The target was a VRR-NUC domain-containing protein, with this sequence: MIKESVLEQRLVKGAKNLDCFVRKIQFISHNGCPDRLLITPTGYLFWVEMKTAKGRLSTAQRRELELLQRYGQRIYVLTSVGEIDGFLEMLKCYLT

The starting binder was a nanobody, with this sequence: EVQLVESGGGLVKPGGSLRLSCAASGFLISENVMFWFRQAPGKEREFVSAILPGGNTSYADSVKGRFTISRDNAKNSLYLQMNSLRAEDTAVYYCVTLLLRDGLWRYYWGQGTLVTVSS

The site combined a target strand, Arg74 to Leu78, with neighboring helical surface, notably from Gly82 to Cys93. The nanobody's CDR3 loop paired with the strand, while its CDR1, CDR2 and framework residues lay against that helical stretch. Residues are numbered sequentially along each chain, not by an antibody scheme. All structures and outcomes here were computed, and none was checked by experiment.

## Round 1: positions 35 and 103

Leucine in place of Phe35, together with serine in place of Gly103, was predicted to destabilize the complex severely. In the starting binder, Phe35 of CDR1 rested on the target's Gly86, and Gly103 of CDR3 only grazed the target's Gln69 and Ile75. The variant could not be placed reliably on the target, so its contacts were unknown and neither change could be blamed alone.

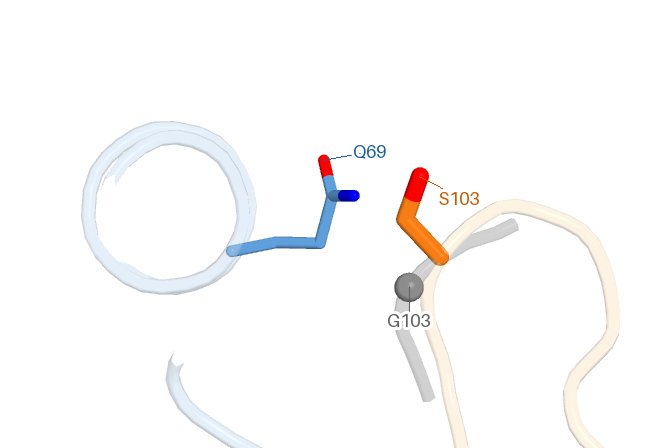
Serine (orange) in place of Gly103 (gray), overlaid on the earlier pose, with the target's Gln69 in blue. Here and below, any dashes link polar atoms that lie close in one sampled model; only those that persist from model to model count as bonds in the text.

## Round 2: position 35

On its own, histidine in place of Phe35 was predicted to be highly damaging. No dependable binding arrangement emerged. Glycine has no side chain, so the target's Gly86 leaves a flat patch of helix that a ring can cover. Histidine's smaller, more polar ring probably suited that patch less well than phenylalanine's.

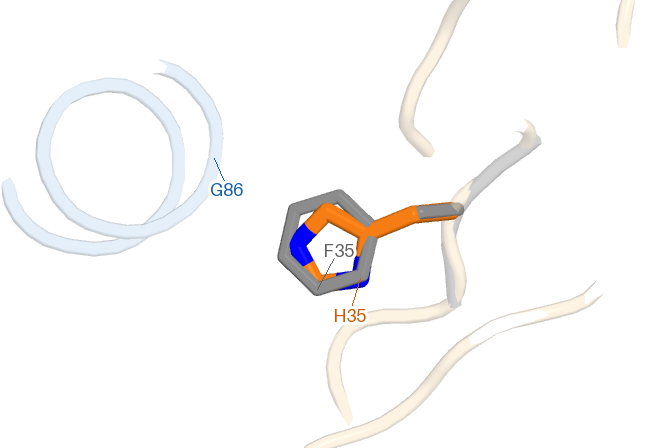
Histidine in place of Phe35, overlaid on the earlier pose beside the target's Gly86.

## Round 3: positions 35 and 52

With arginine in place of Phe35 and valine in place of Leu52, the complex was predicted to be greatly destabilized. Leu52, in CDR2, had leaned against the target's Cys93, but the variant's placement was too uncertain to yield contacts. A flexible, charged arginine was plausibly a poor substitute for the ring over Gly86, although valine's shorter reach may also have mattered.

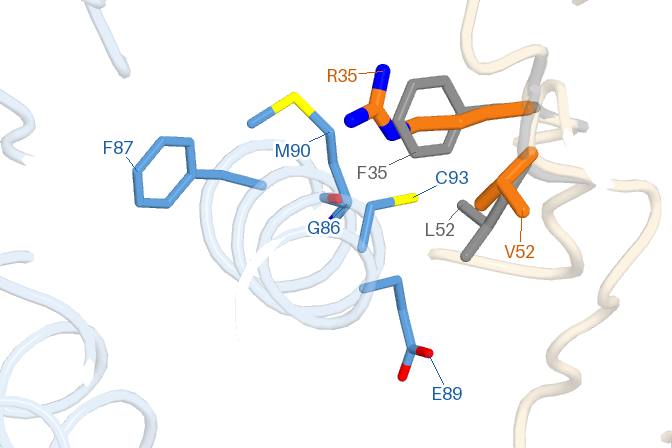
Valine in place of Leu52 and arginine in place of Phe35, overlaid on the earlier pose near the target's Gly86, Glu89, Met90 and Cys93.

## Round 4: positions 35 and 105

Tyrosine in place of Phe35 and glutamate in place of Trp105 were predicted to be tolerated, with no clear gain or loss. Tyr35 still covered the target's Gly86 and added a hydrogen bond to its backbone. In CDR3, Trp105 had lain along the target's Arg74, Ile75 and Tyr76, with main-chain hydrogen bonds to Ile75 and Val77. Glu105 kept those bonds, touched Arg74 and Tyr76, and formed a salt bridge with Arg74. The binder's Leu52 also reached the target's Met90.

Keeping both a six-membered ring at 35 and the strand pairing may explain the tolerance, though one change could have offset the other. The starting design remained the running best.

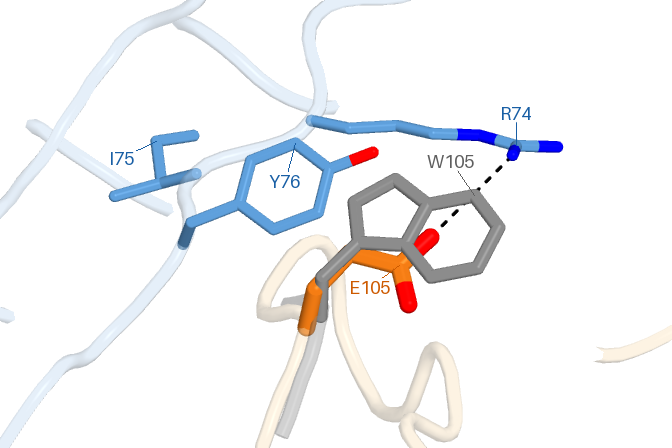
Glutamate in place of Trp105, with the target's Arg74, Ile75 and Tyr76.

## Round 5: positions 35 and 105

Threonine in place of Phe35, paired with phenylalanine in place of Trp105, was predicted to do severe damage. The variant had no trustworthy position on the target. Position 105 stayed aromatic, whereas position 35 lost the ring that had covered the target's Gly86. Earlier rounds made threonine the likelier cause, but it was not tested alone.

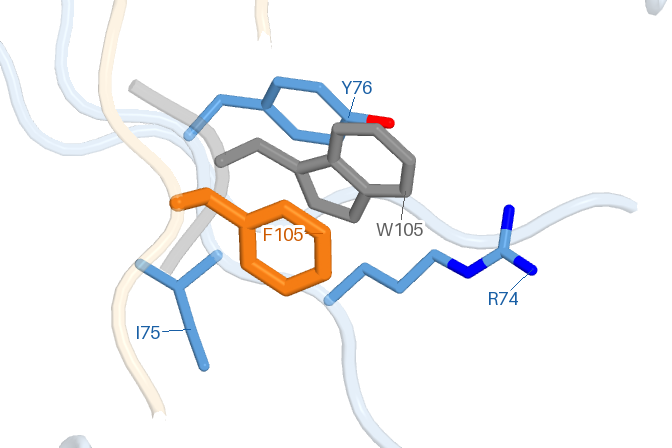
Phenylalanine in place of Trp105, overlaid on the earlier pose beside the target's Arg74, Ile75 and Tyr76.

## Round 6: positions 35 and 98

Putting valine in place of both Phe35 and Leu98 was predicted to destabilize the complex sharply. Leu98, in CDR3, had bridged the target's strand and helix by touching Tyr76 and Met90. Again the new contacts could not be established. Valine is hydrophobic but short, so it may have left gaps at either position.

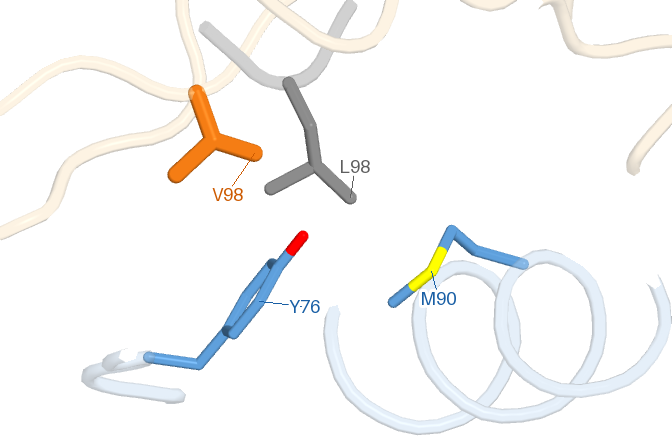
Valine in place of Leu98, with the target's Tyr76 and Met90.

## Round 7: positions 103 and 104

Arginine in place of Gly103 and isoleucine in place of Leu104 were predicted to be damaging. Arg103 reached the target's Glu66 and Gln69, forming a salt bridge with Glu66. Next to it in CDR3, Ile104 kept leucine's contact with the target's Leu65 but exchanged Ile75 for Val77.

An exposed salt bridge often yields little, because both charges are already well served by water. Isoleucine's branching near the backbone may also have fitted the loop poorly.

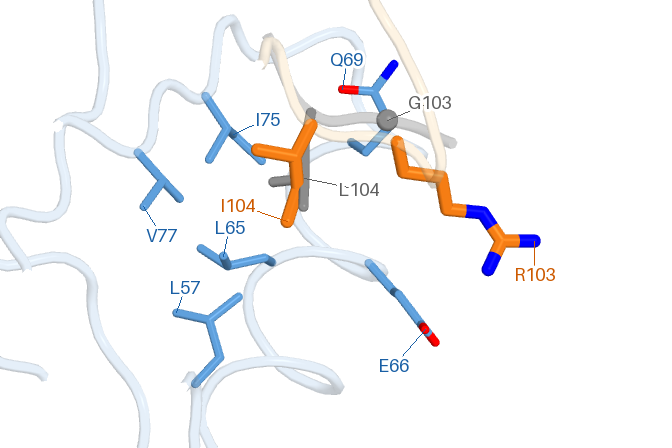
Isoleucine in place of Leu104 and arginine in place of Gly103, with the target's Leu65, Glu66, Gln69, Ile75 and Val77.

## Round 8: positions 58 and 107

Glycine in place of Ser58, combined with tryptophan in place of Tyr107, was predicted to destabilize the complex. Ser58 of CDR2 had hydrogen-bonded to the target's Glu89, whereas glycine merely brushed Cys93. Tyr107 of CDR3 had sat against the target's Leu78 and Glu83, hydrogen-bonding to the backbone of Glu83 and Phe87. Tryptophan touched those residues and Gly86 without such bonds.

The whole binder shifted: its Phe35 moved from the target's Gly86 to Met90, and its Phe37 from Gly82 to Gly86. The bulkier ring may have forced this, or losing the serine may have allowed it. The running best was still the starting design.

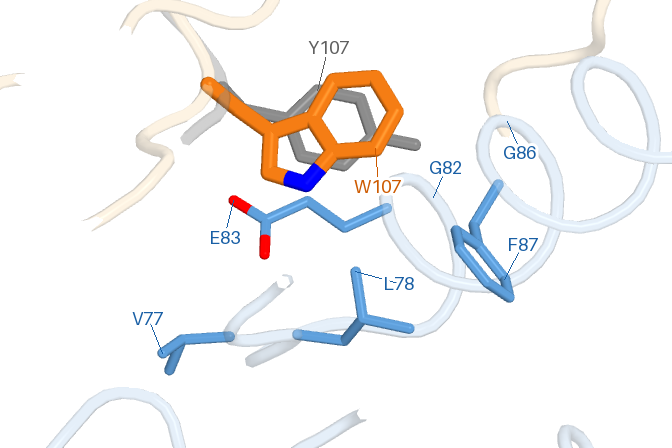
Tryptophan in place of Tyr107, with the target's Leu78, Glu83, Gly86 and Phe87.

## Round 9: position 105

A single change, tyrosine in place of Trp105, was predicted to stabilize the complex. Tyr105 preserved the main-chain bonds to the target's Ile75 and Val77 and still lay against Tyr76, while giving up tryptophan's packing against Arg74 and Ile75. The contacts alone did not explain the gain, though a smaller ring may have sat more comfortably beside the paired strands. This design became the running best, and Tyr105 was carried forward.

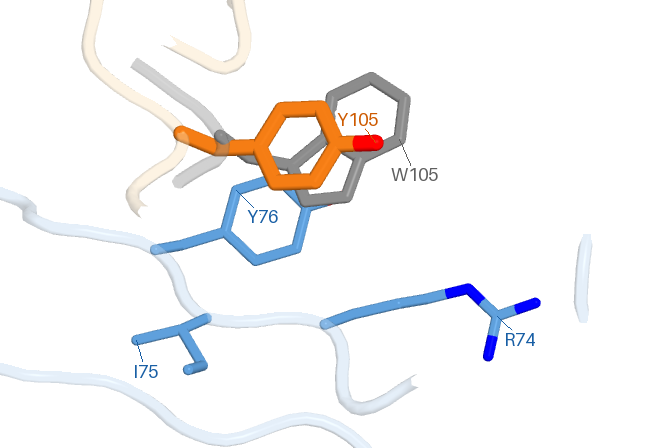
Tyrosine in place of Trp105, with the target's Arg74, Ile75 and Tyr76.

## Round 10: positions 35 and 98

For glutamine in place of Phe35 and tyrosine in place of Leu98, the prediction was heavy damage. Gln35 made only glancing contact with the target's Gly86 and Met90. Tyr98 kept leucine's contact with the target's Tyr76, added Ile75 and hydrogen-bonded to the backbone of Val77.

The binder slid, bringing its framework residues Phe37 and Phe47 onto Gly86 and pulling its Leu104 off the target's Leu65 and Ile75. Either the missing ring at 35 or the added bulk at 98 could have upset the fit.

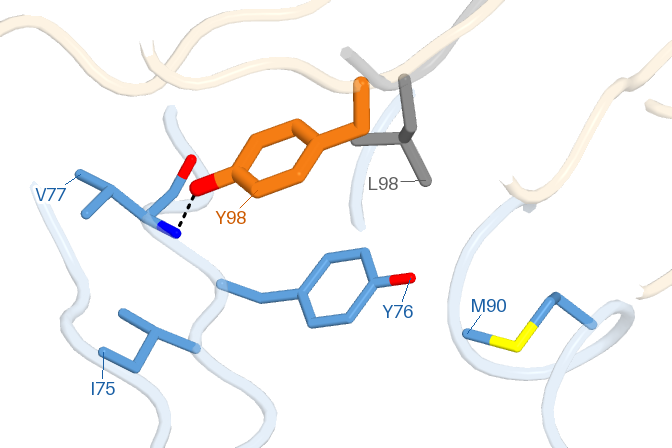
Tyrosine in place of Leu98, with the target's Ile75, Tyr76, Val77 and Met90.

## Round 11: positions 52 and 58

Isoleucine in place of Leu52 and arginine in place of Ser58 were predicted to be roughly neutral. Ile52 touched the target's Cys93, as leucine had. Arg58 replaced serine's hydrogen bond to the target's Glu89 with a salt bridge and also met Lys92 and Cys93. Repulsion from the positive Lys92 may have cancelled the attraction to Glu89. Neither change was kept.

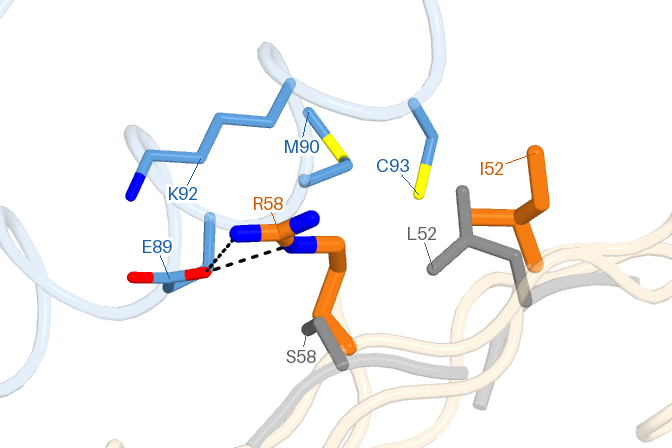
Arginine in place of Ser58 and isoleucine in place of Leu52, with the target's Glu89, Lys92 and Cys93.

## Round 12: positions 58 and 103

Histidine in place of Ser58, along with asparagine in place of Gly103, was predicted to be strongly destabilizing. His58 lay against the target's Lys92 and Cys93 but lost the hydrogen bond to Glu89. Asn103 met the target's Glu66 and Gln69 without hydrogen-bonding to either. As in round 8, a setback accompanied the loss of the link to Glu89, which suggested that the link mattered, although neither round isolated it.

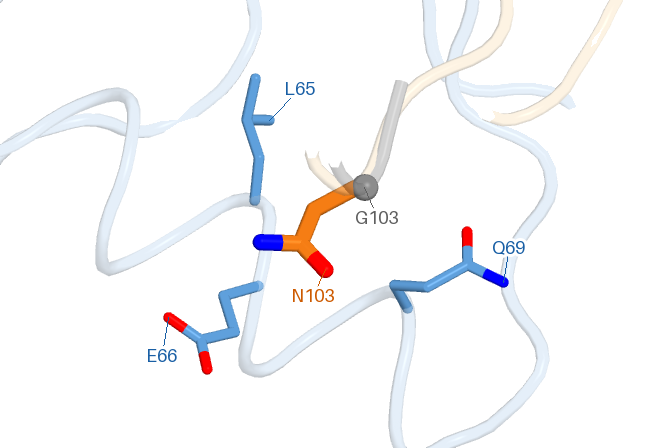
Asparagine in place of Gly103, with the target's Leu65, Glu66 and Gln69.

## Round 13: positions 102 and 105

Glycine in place of Asp102 and tryptophan in place of Tyr105 were predicted to be very damaging. Asp102 of CDR3 had made no consistent target contact, and glycine only skimmed the target's Gln69. Trp105 resumed its original contacts along the strand. Undoing round 9 probably accounted for part of the loss, and glycine may have added to it by loosening the loop.

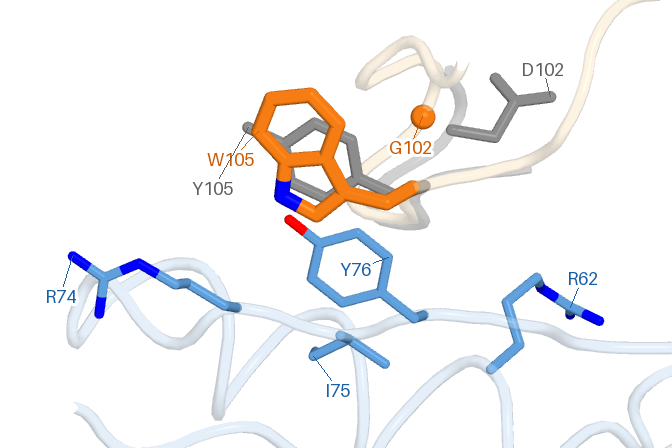
Tryptophan in place of Tyr105 and glycine in place of Asp102, with the target's Arg62, Arg74, Ile75 and Tyr76.

## Round 14: positions 52 and 105

Asparagine in place of Leu52, again with tryptophan in place of Tyr105, was predicted to destabilize the complex greatly. Asn52 touched the target's Cys93 and Tyr94, and both it and the binder's Asn56 hydrogen-bonded to the Cys93 backbone. Trp105, however, touched only the target's Ile75 and lacked the main-chain pairing, while the binder's Arg106 lost contact with Val77. New bonds at CDR2 apparently could not make up for a loosened hold on the strand.

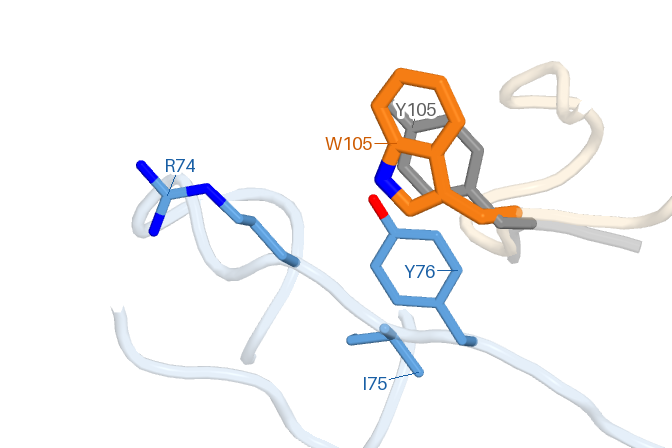
Tryptophan in place of Tyr105, with the target's Arg74, Ile75 and Tyr76.

## Round 15: positions 106 and 107

With lysine in place of Arg106 and leucine in place of Tyr107, severe damage was predicted. Arg106 had rested on the target's Val77, and Tyr107 had spanned the strand at Leu78 and the helix at Glu83. No reliable arrangement was found for the variant. Since lysine preserved the charge, losing the ring at 107 seemed the likelier cause, though the changes were not separated.

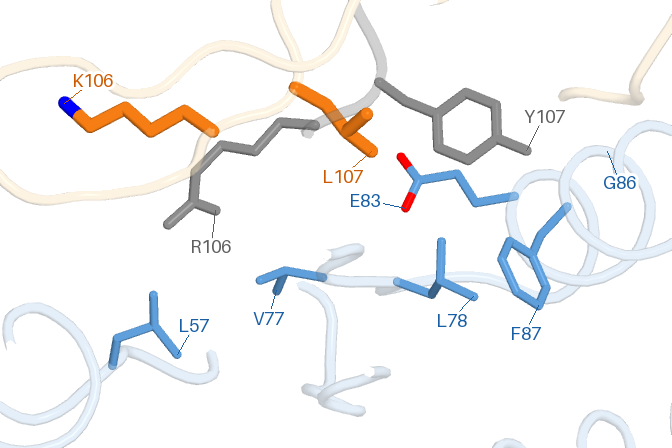
Leucine in place of Tyr107 and lysine in place of Arg106, with the target's Val77, Leu78, Glu83 and Phe87.

## Round 16: positions 103 and 107

Isoleucine in place of Gly103 and phenylalanine in place of Tyr107 were predicted to be advantageous. Where glycine had hardly reached the target, Ile103 nestled against Leu57, Arg62, Leu65, Glu66 and Gln69. Phe107 gave up tyrosine's hydrogen bonds but stayed on the target's Leu78 and Glu83 and added Gly86.

Elsewhere, the binder's Asp102 gained a salt bridge with Arg62, its Trp109 a hydrogen bond to Glu83, and its Leu98 a contact with Met90, while its Leu104 left Leu65. Isoleucine plausibly covered nonpolar surface that arginine and asparagine had missed, but the credit belonged to the pair. Both changes joined Tyr105 in the running best.

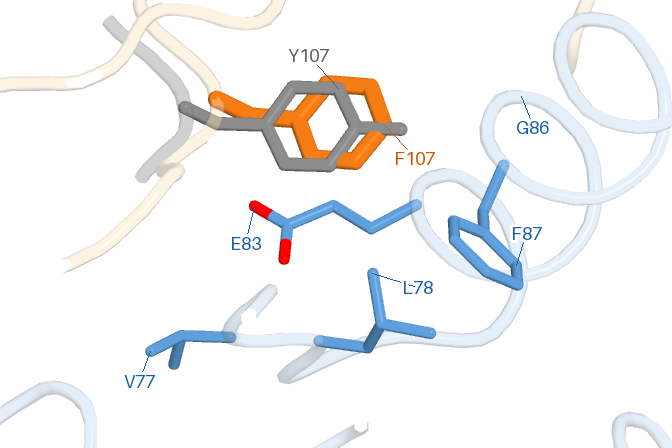
Phenylalanine in place of Tyr107, with the target's Leu78, Glu83, Gly86 and Phe87.

## Round 17: position 52

Arginine in place of Leu52 was predicted to destabilize the complex. It kept the contact with the target's Cys93 and added a hydrogen bond to the backbone of Glu89, so the contacts offered no clear explanation. Confining a long, charged side chain may have cost more than the bond returned. Leu52 was retained.

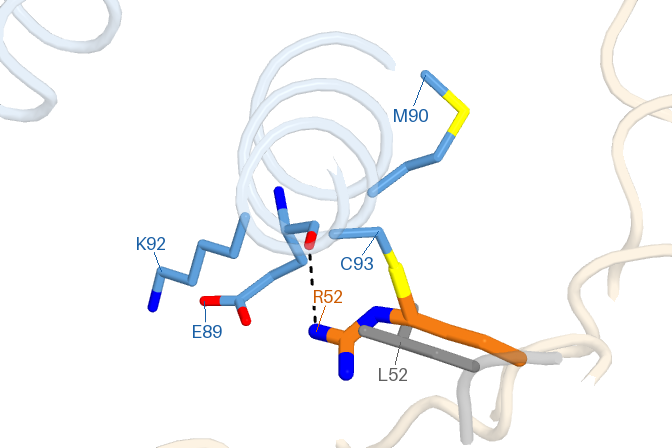
Arginine in place of Leu52, with the target's Glu89, Met90, Lys92 and Cys93.

## What the predictions favored

The best design came from round 16 and carried isoleucine in place of Gly103, tyrosine in place of Trp105 and phenylalanine in place of Tyr107. Together these were predicted to stabilize the complex greatly relative to the start, with a confidently modelled interface.

Its sequence was: EVQLVESGGGLVKPGGSLRLSCAASGFLISENVMFWFRQAPGKEREFVSAILPGGNTSYADSVKGRFTISRDNAKNSLYLQMNSLRAEDTAVYYCVTLLLRDILYRFYWGQGTLVTVSS

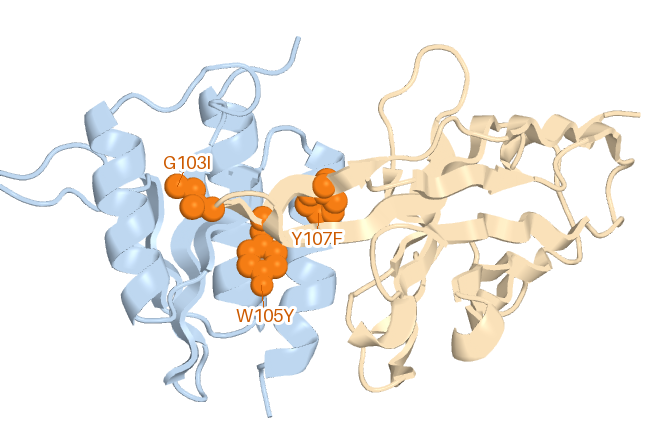
The final complex, with the target pale blue, the binder pale orange and the changed side chains as orange spheres.

The predictions favored a CDR3 that paired its backbone with the target's Ile75 and Val77 through position 105, where tyrosine did better than tryptophan. Around that pairing, they favored a hydrophobic isoleucine at 103 together with phenylalanine at 107, supported by leucines at 98 and 104 and by Asp102 facing the target's Arg62. Along the helix, they favored a phenylalanine-like ring at 35 over the target's Gly86, an aliphatic side chain of leucine's size at 52 against Cys93, and a hydrogen-bond donor at 58 for Glu89.

The clearest things to avoid were histidine or a nonaromatic residue at 35 and arginine at 52. Paired changes also cast doubt on tryptophan or leucine at 107, polar residues at 103 and glycine at 102. Extra hydrogen bonds or salt bridges did not ensure a predicted gain, particularly when the binder shifted or the strand pairing was lost.